User: The target is an M67 family metallopeptidase from Alphaproteobacteria.

Target sequence: MIKTVYLPPALLRQVEGEARAAFPRECCGLLAGRVDGGVARIAAVHPVPNLATAADRFEIGPAAQFALLRALRGTDQSVIGCYHSHPGGRPVPSPHDLAGAGEEGFLWLIAAVAKQGAVETAAFCYRGGGFEQVGLDTGPD

Starting minibinder: EEEYYRINGQQYSYEPFKRHAKDFREILKEYGLEEEAELLKDPESITPEEFKRIMERLERKASRQ

The predicted pose of the binder on its target:
């Protein structure tokens, strides 16, 4: 079970910048990295167009997903999670997030972005039919 | 509630699958699933059984290490 997610500060800044730029809509994307024991290490953030038409949800299309999957084939990295923003919301999973989740052990980063531009980001792991909040370590670059 | 199929963390049910049929057709061809890709020329004709088979075969081809 993942207990800690390491997200380099530059990648956190990228996610938060995307959340600000997309406000008042949700941004979203995919996370590439490795999981070893209880630790997930995010190596890349892959922004994708949010295909959802409603402002309170996100949708990642199959073209972006499979393109990343093919790019990672043969490497020591895999698609280990996704991220999206909550414009004007909280950094916790919504009912729509729970309805769209299902892969055991998949990581979700949620970036709550305020109208004034403040962002609060938290990490969750889907397990046992729900989300568990996990540690998000954004240490030195 | 809708039936869902998951491939590498992404969840696809029958209607979203049909909505993205053009992309799935190209993906299926990239994985060598030409017969399945041909079925997606007419996504509205895909039965639930065909949807299940297509997604199961795609998952096997795309599975992670």
């Amino acid at each position: 079970m993942i207990k800690t997610v390491y997200l380099p500060p530059a990648l956190l800044r990228q996610v938060e910048g995307e959340a600000r730029a997309a406000f008042p809509r949700e941004c979203c994307g995919l996370l590439a990295g490795r999981v070893d024991g209880g630790v997930a290490r995010i190596a890349a953030v892959h922004p994708v167009p949010n295909l959802a038409t409603a402002a309170d949800r996100f949708e990642i299309g199959p073209a972006a997903q499979f393109a990343l999957l093919r790019a990672l084939r043969g490497t020591d990295q895999s698609v280990i999670g996704c991220y999206h923003s909550h414009p004007g919301g909280r950094p916790v999973p919504s009912p729509h997030d729970l309805a769209g989740a299902g892969e055991e052990g998949f990581l979700w980063l949620i970036a709550a972005v305020a109208k004034q531009g403040a962002v609060e980001t938290a990490a969750f792991c889907y397990r046992g039919g729900g989300f568990e909040q996990v540690g998000l370590d954004t240490g030195p670059d | 509630e809708e039936e869902y199929y998951r491939i590498n963390g992404q969840q696809y049910s029958y209607e979203p699958f049909k909505r993205h049929a053009k992309d799935f057709r190209e993906i299926l061809k990239e994985y060598g699933l030409e017969e399945e890709a041909e079925l997606l020329k007419d996504p509205e004709s895909i039965t639930p059984e065909e949807f299940k088979r297509i997604m199961e075969r795609l998952e096997r081809k795309a599975s992670r290490q």

All structures and binding effects here come from computational prediction, not from laboratory measurement.

Is Y31→H in the binder harmful or helpful to the complex?

Advisor: Harmful, by prediction. Y31, in the first helix, rests against target F66, and with histidine the binder has no reliable placement. The smaller, more polar ring may cover that phenylalanine poorly.

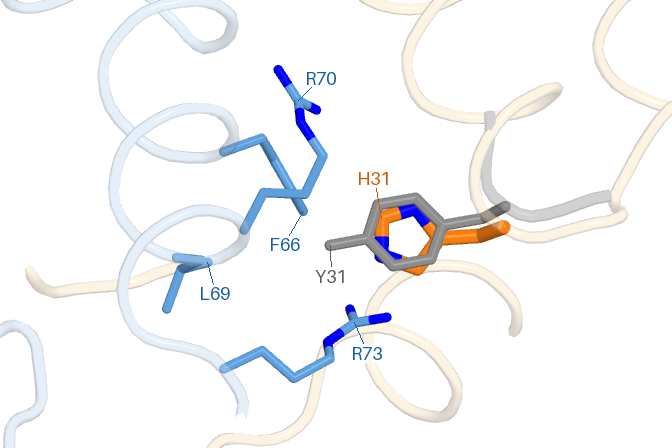
Y31→H near target F66, L69, R70 and R73, with the old side chain gray, the new one orange and the target's residues blue. These views use one predicted model apiece and draw its polar contacts as dashes; the text counts only contacts that most of the models share.

User: What happens to binding with I7→T/R19→M?

Advisor: It likely drops sharply. Binder I7, on the first strand, touches target F66, while binder R19, in the first helix, forms a salt bridge with target E59. The variant docks uncertainly. Either the lost hydrophobic surface or the lost charge could be responsible.

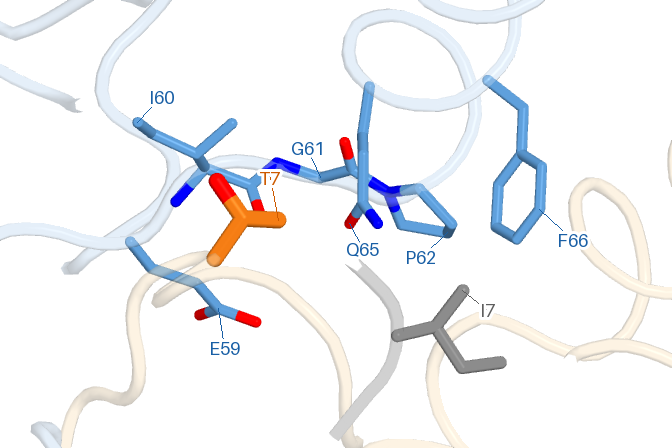
I7→T, with the variant overlaid on the earlier pose, near target P62, Q65 and F66.

User: Tell me if Q11→S compromises binding.

Advisor: No, predicted binding is intact. On the binder's second strand, glutamine grazes target A99, G100 and A101, and serine grazes G100, A101 and G102. Neither engages firmly, and the starting design remains the template, the best so far on which each swap is made.

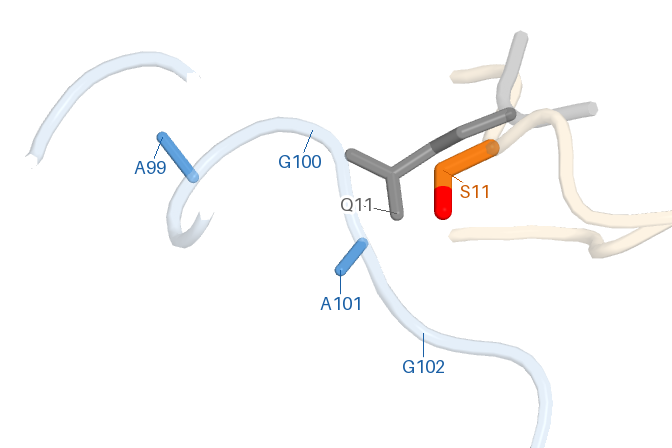
Q11→S beside target residues A99 to G102.

User: Does the A37→V variant bind more tightly or more loosely than the template?

Advisor: Neither; it is expected to bind about as well. This position in the binder's second helix makes no lasting target contact with either side chain.

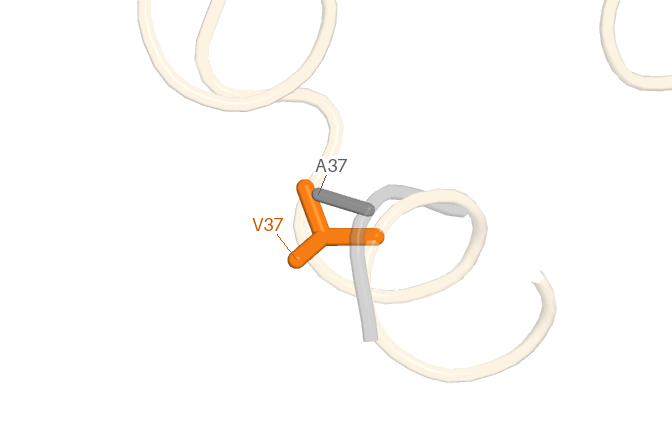
A37→V, with no target residue close enough to draw.

User: Is Y4→W/Y31→V harmful or helpful?

Advisor: Harmful in the prediction, which finds no dependable pose. Binder Y4, on the first strand, has no stable target contact, whereas Y31 meets target F66. Losing that tyrosine may again matter, but the tryptophan could share the blame.

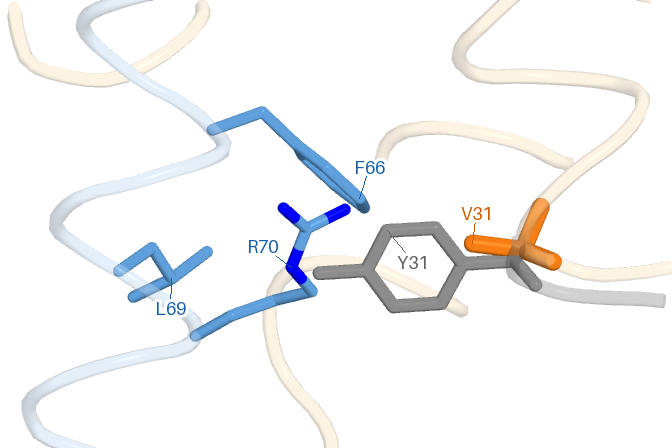
Y31→V near target F66, L69 and R70.

User: What happens to binding with N8→S?

Advisor: It likely stays put. In the turn between the binder's strands, asparagine leans on target L69, while serine only brushes target Q65, V79, E103 and F106. The L69 contact seems dispensable at this stage.

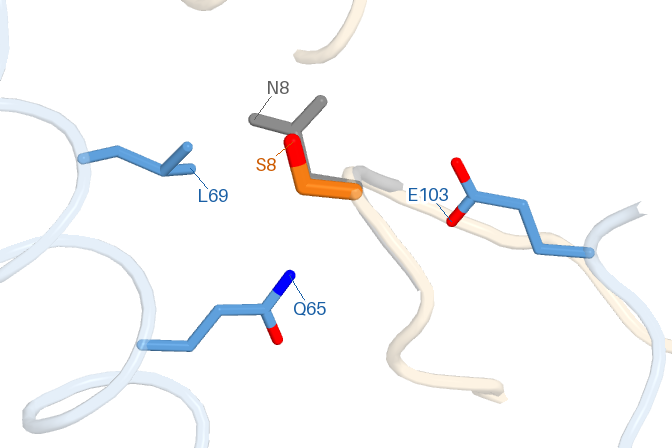
N8→S near target Q65, L69 and E103.

User: Tell me if I7→L/P16→Q compromises binding.

Advisor: It doesn't; it strengthens predicted binding, and both swaps enter the template. Binder L7 keeps isoleucine's contact with target F66 and also reaches P62 and Q65. In the first helix, binder Q16 meets target E59, where proline had no steady partner. Binder N8 gains a hydrogen bond to target Q65, and Y12 one to the target's I60 backbone, though Q10 and Y12 stop nestling against Q65. Leucine's shape and glutamine's reach may both help, but their effects cannot be separated.

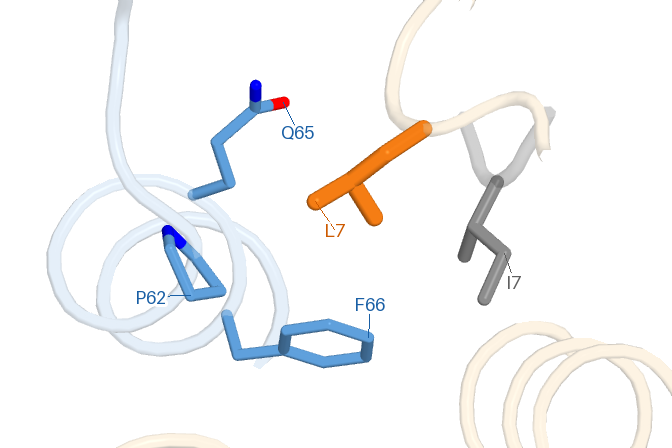
I7→L against target P62, Q65 and F66.

User: Does G9→H bind more tightly or more loosely?

Advisor: More loosely, as modelled. Histidine in the binder's turn keeps glycine's backbone hydrogen bond to target E103, adds another, and lies against E103 and F106. However, binder L7 loses its contact with target Q65, and N8 loses both its Q65 hydrogen bond and its contact with target V79. Glycine's flexibility may let the turn seat its neighbors properly.

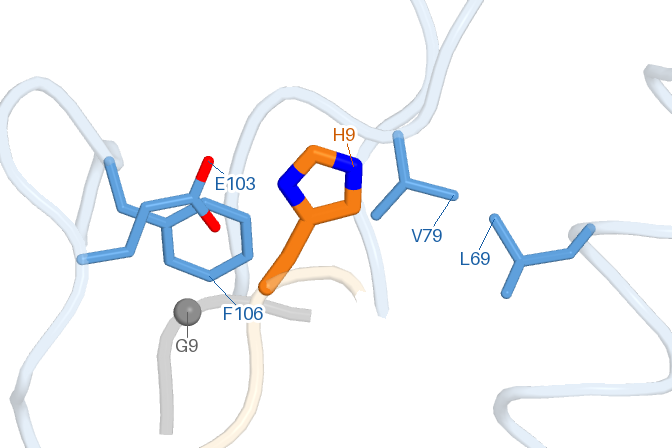
G9→H near target L69, V79, E103 and F106.

User: Is I27→N harmful or helpful?

Advisor: It is predicted to be harmful. Isoleucine in the binder's first helix covers target P62 and F66. Asparagine keeps F66 and hydrogen-bonds to target R70, but gives up P62, while binder Y31 shifts from F66 to R70. The polar bond is probably poor compensation for hydrophobic cover.

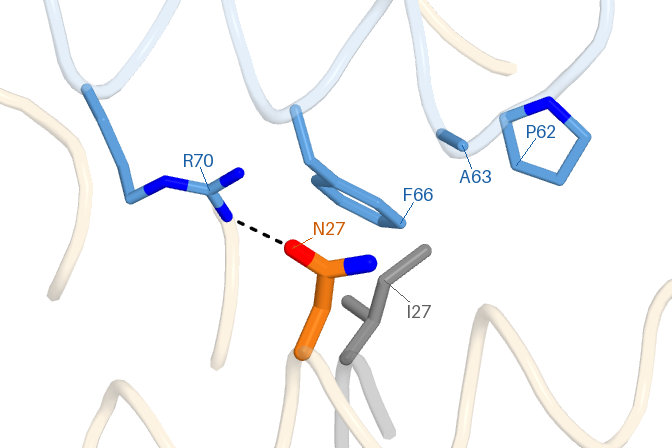
I27→N near target P62, A63, F66 and R70.

User: What happens to binding with E30→D?

Advisor: It likely holds steady. Both acids form a salt bridge from the binder's first helix to target R70, whose long, flexible side chain can presumably accommodate either length. The template keeps glutamate.

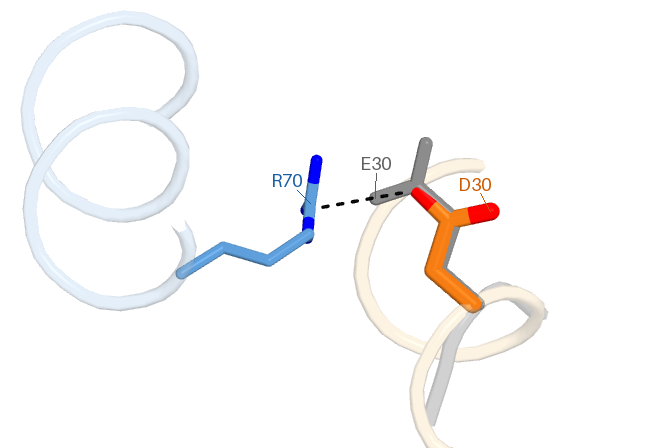
E30→D beside target R70.

User: Tell me if D23→E compromises binding.

Advisor: Yes, predicted binding is compromised. Aspartate in the binder's first helix touches target A63, and glutamate extends to P62 as well. The contacts give no clear explanation, though a longer acid may sit poorly on this nonpolar patch.

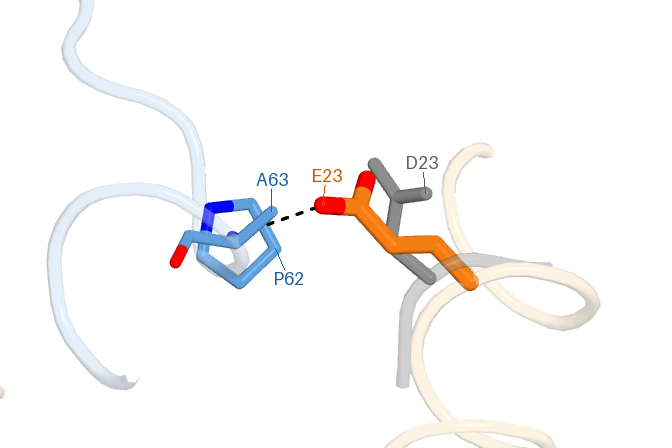
D23→E beside target P62 and A63.

User: Does Q10→F/E30→D bind more tightly or more loosely?

Advisor: Neither; computed binding is about the same, so the template stands. On the binder's second strand, Q10 touches target W108, and phenylalanine spreads across target F58, I60, C82, F106 and W108. Binder D30 retains the bridge to target R70. Binder L7 loses target Q65 and A62 loses target F66, which may offset the added hydrophobic burial.

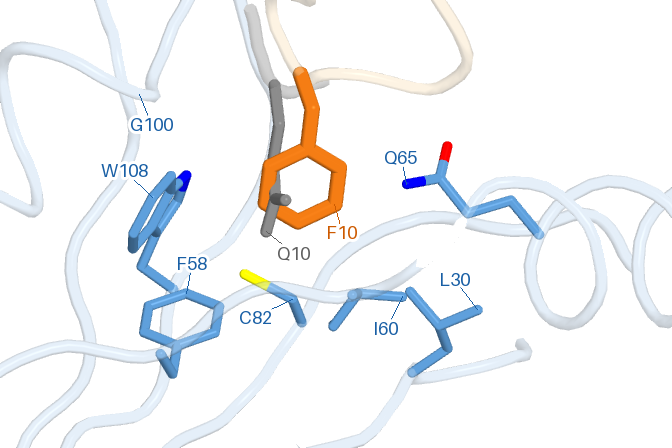
Q10→F among target F58, I60, C82 and W108.

User: Is L58→K harmful or helpful?

Advisor: Harmful, according to the prediction. Leucine in the binder's third helix presses on target F66, while lysine finds no stable partner. Binder L7 and A62 also lose F66, suggesting that a charge here unsettles the hydrophobic cluster around that ring.

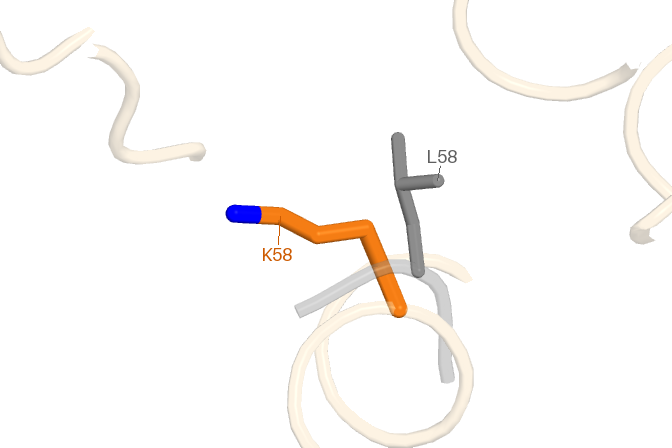
L58→K, with the old binder overlaid on the new pose and no target residue close enough to draw.

User: What happens to binding with H20→T?

Advisor: It likely goes up, and T20 joins the template. Histidine in the binder's first helix hydrogen-bonds to target E59 and touches P62; threonine keeps only P62. Binder A62 gains target L69, while Y31 leaves target F66, so that contact is not always needed. The smaller side chain may let the binder settle better.

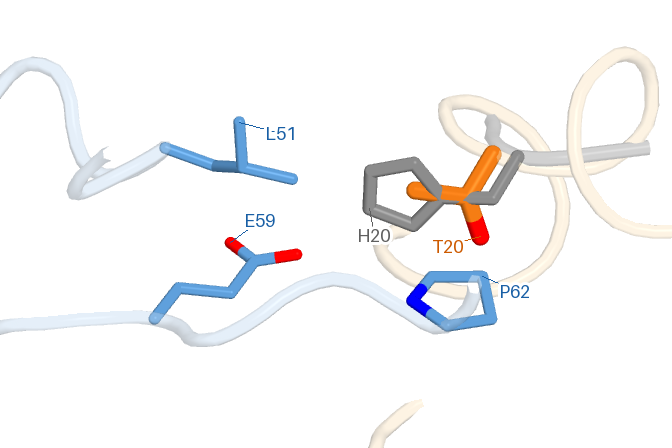
H20→T near target L51, E59 and P62.

User: Tell me if R60→E compromises binding.

Advisor: Yes, predicted binding is severely compromised. R60, in the binder's third helix, has no persistent target contact, yet the variant cannot be placed with confidence. Contacts don't explain this; reversing the charge might disturb the binder's fold or its overall electrostatics.

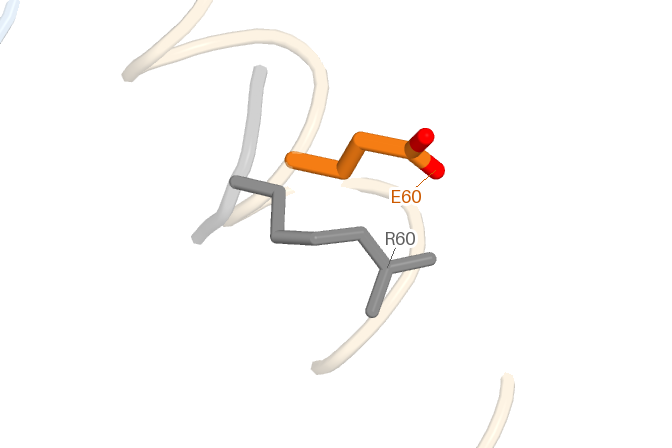
R60→E, with no target residue close enough to draw.

User: Does Q10→W bind more tightly or more loosely?

Advisor: Much more loosely, by prediction. Binder Q10 now lies against target F58 and W108, whereas tryptophan meets target I60 and Q65 instead. Binder L7 and N8 both lose hold of that Q65. Since phenylalanine was tolerated on an earlier template, the trouble is probably tryptophan's bulk rather than aromatic character.

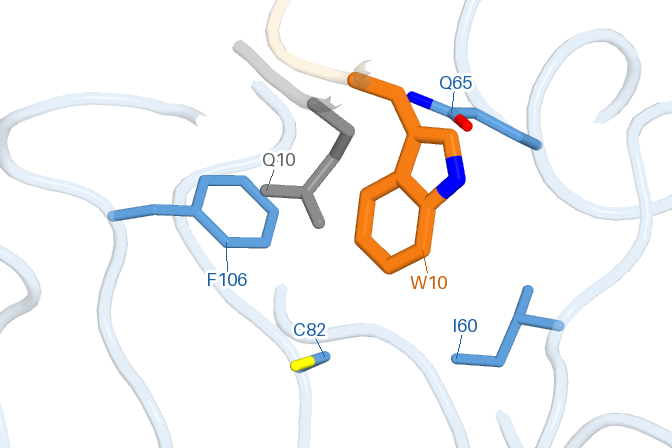
Q10→W, with the old binder overlaid on the new pose, near target I60, Q65, C82 and F106.

User: Is Q11→S harmful or helpful on the current template?

Advisor: Helpful, as modelled, and S11 is carried forward. Binder Q11 here touches target A99, G100 and A101 and hydrogen-bonds to the backbone of each. Serine keeps just the contact and backbone-to-backbone bond with G100. Fewer contacts don't explain the gain, though a short side chain may ease that backbone pairing. The same swap was neutral earlier, so its value seems to depend on its surroundings.

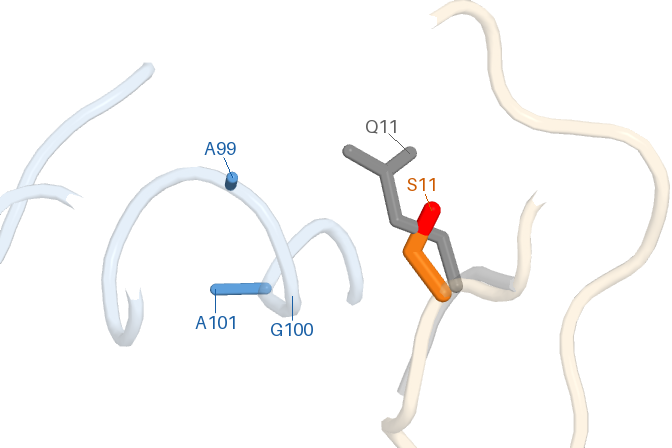
Q11→S beside target A99, G100 and A101.

User: What happens to binding with Y4→R?

Advisor: It likely falls steeply. Neither residue makes steady target contact from the binder's first strand, but binder R6 loses its hydrogen bond to the target's G102 backbone, N8 its packing against target Q65, and Q10 its contact with target W108. Tyrosine may brace the strands that present these residues.

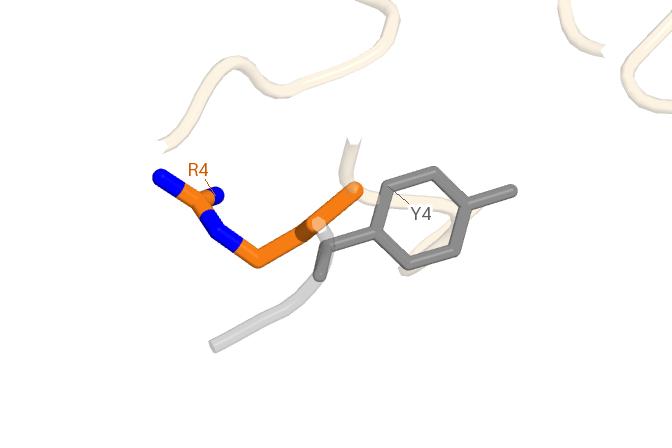
Y4→R, with no target residue close enough to draw.

User: Which design is best overall, and what does this target want from a binder?

Advisor: The best carries I7→L/Q11→S/P16→Q/H20→T. It is predicted to bind far better than the starting design, with a confidently modelled interface.

Final sequence: EEEYYRLNGQSYSYEQFKRTAKDFREILKEYGLEEEAELLKDPESITPEEFKRIMERLERKASRQ

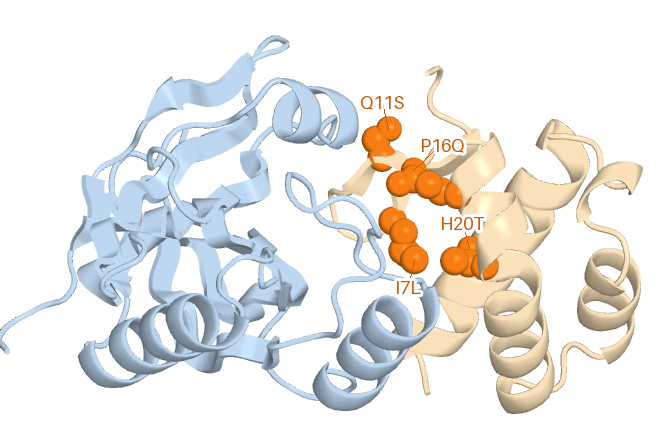
The whole final complex, with the target pale blue, the binder pale orange and the side chains that differ from the start as orange spheres.

The predictions favor hydrophobic cover for target P62 and F66, supplied by binder L7, F24, I27, L58 and A62, with compact T20 beside P62. Polar partners surround this patch. Binder Q16 and R19 engage target E59, binder N8 and Y12 hydrogen-bond to target Q65, and either acid at binder position 30 pairs with target R70. Binder R6, G9 and S11 form hydrogen bonds along the target's G100 to E103 stretch, with glycine favored at 9 and serine at 11. Binder Q10 meets target F58 and W108, and the binder's C-terminal end holds target R73 through backbone hydrogen bonds.

The predictions disfavor polar or charged replacements for binder I27 and L58, histidine at 9 or 31, tryptophan at 10 and the longer acid at 23. They also favor keeping binder Y4 and R60, although neither steadily touches the target.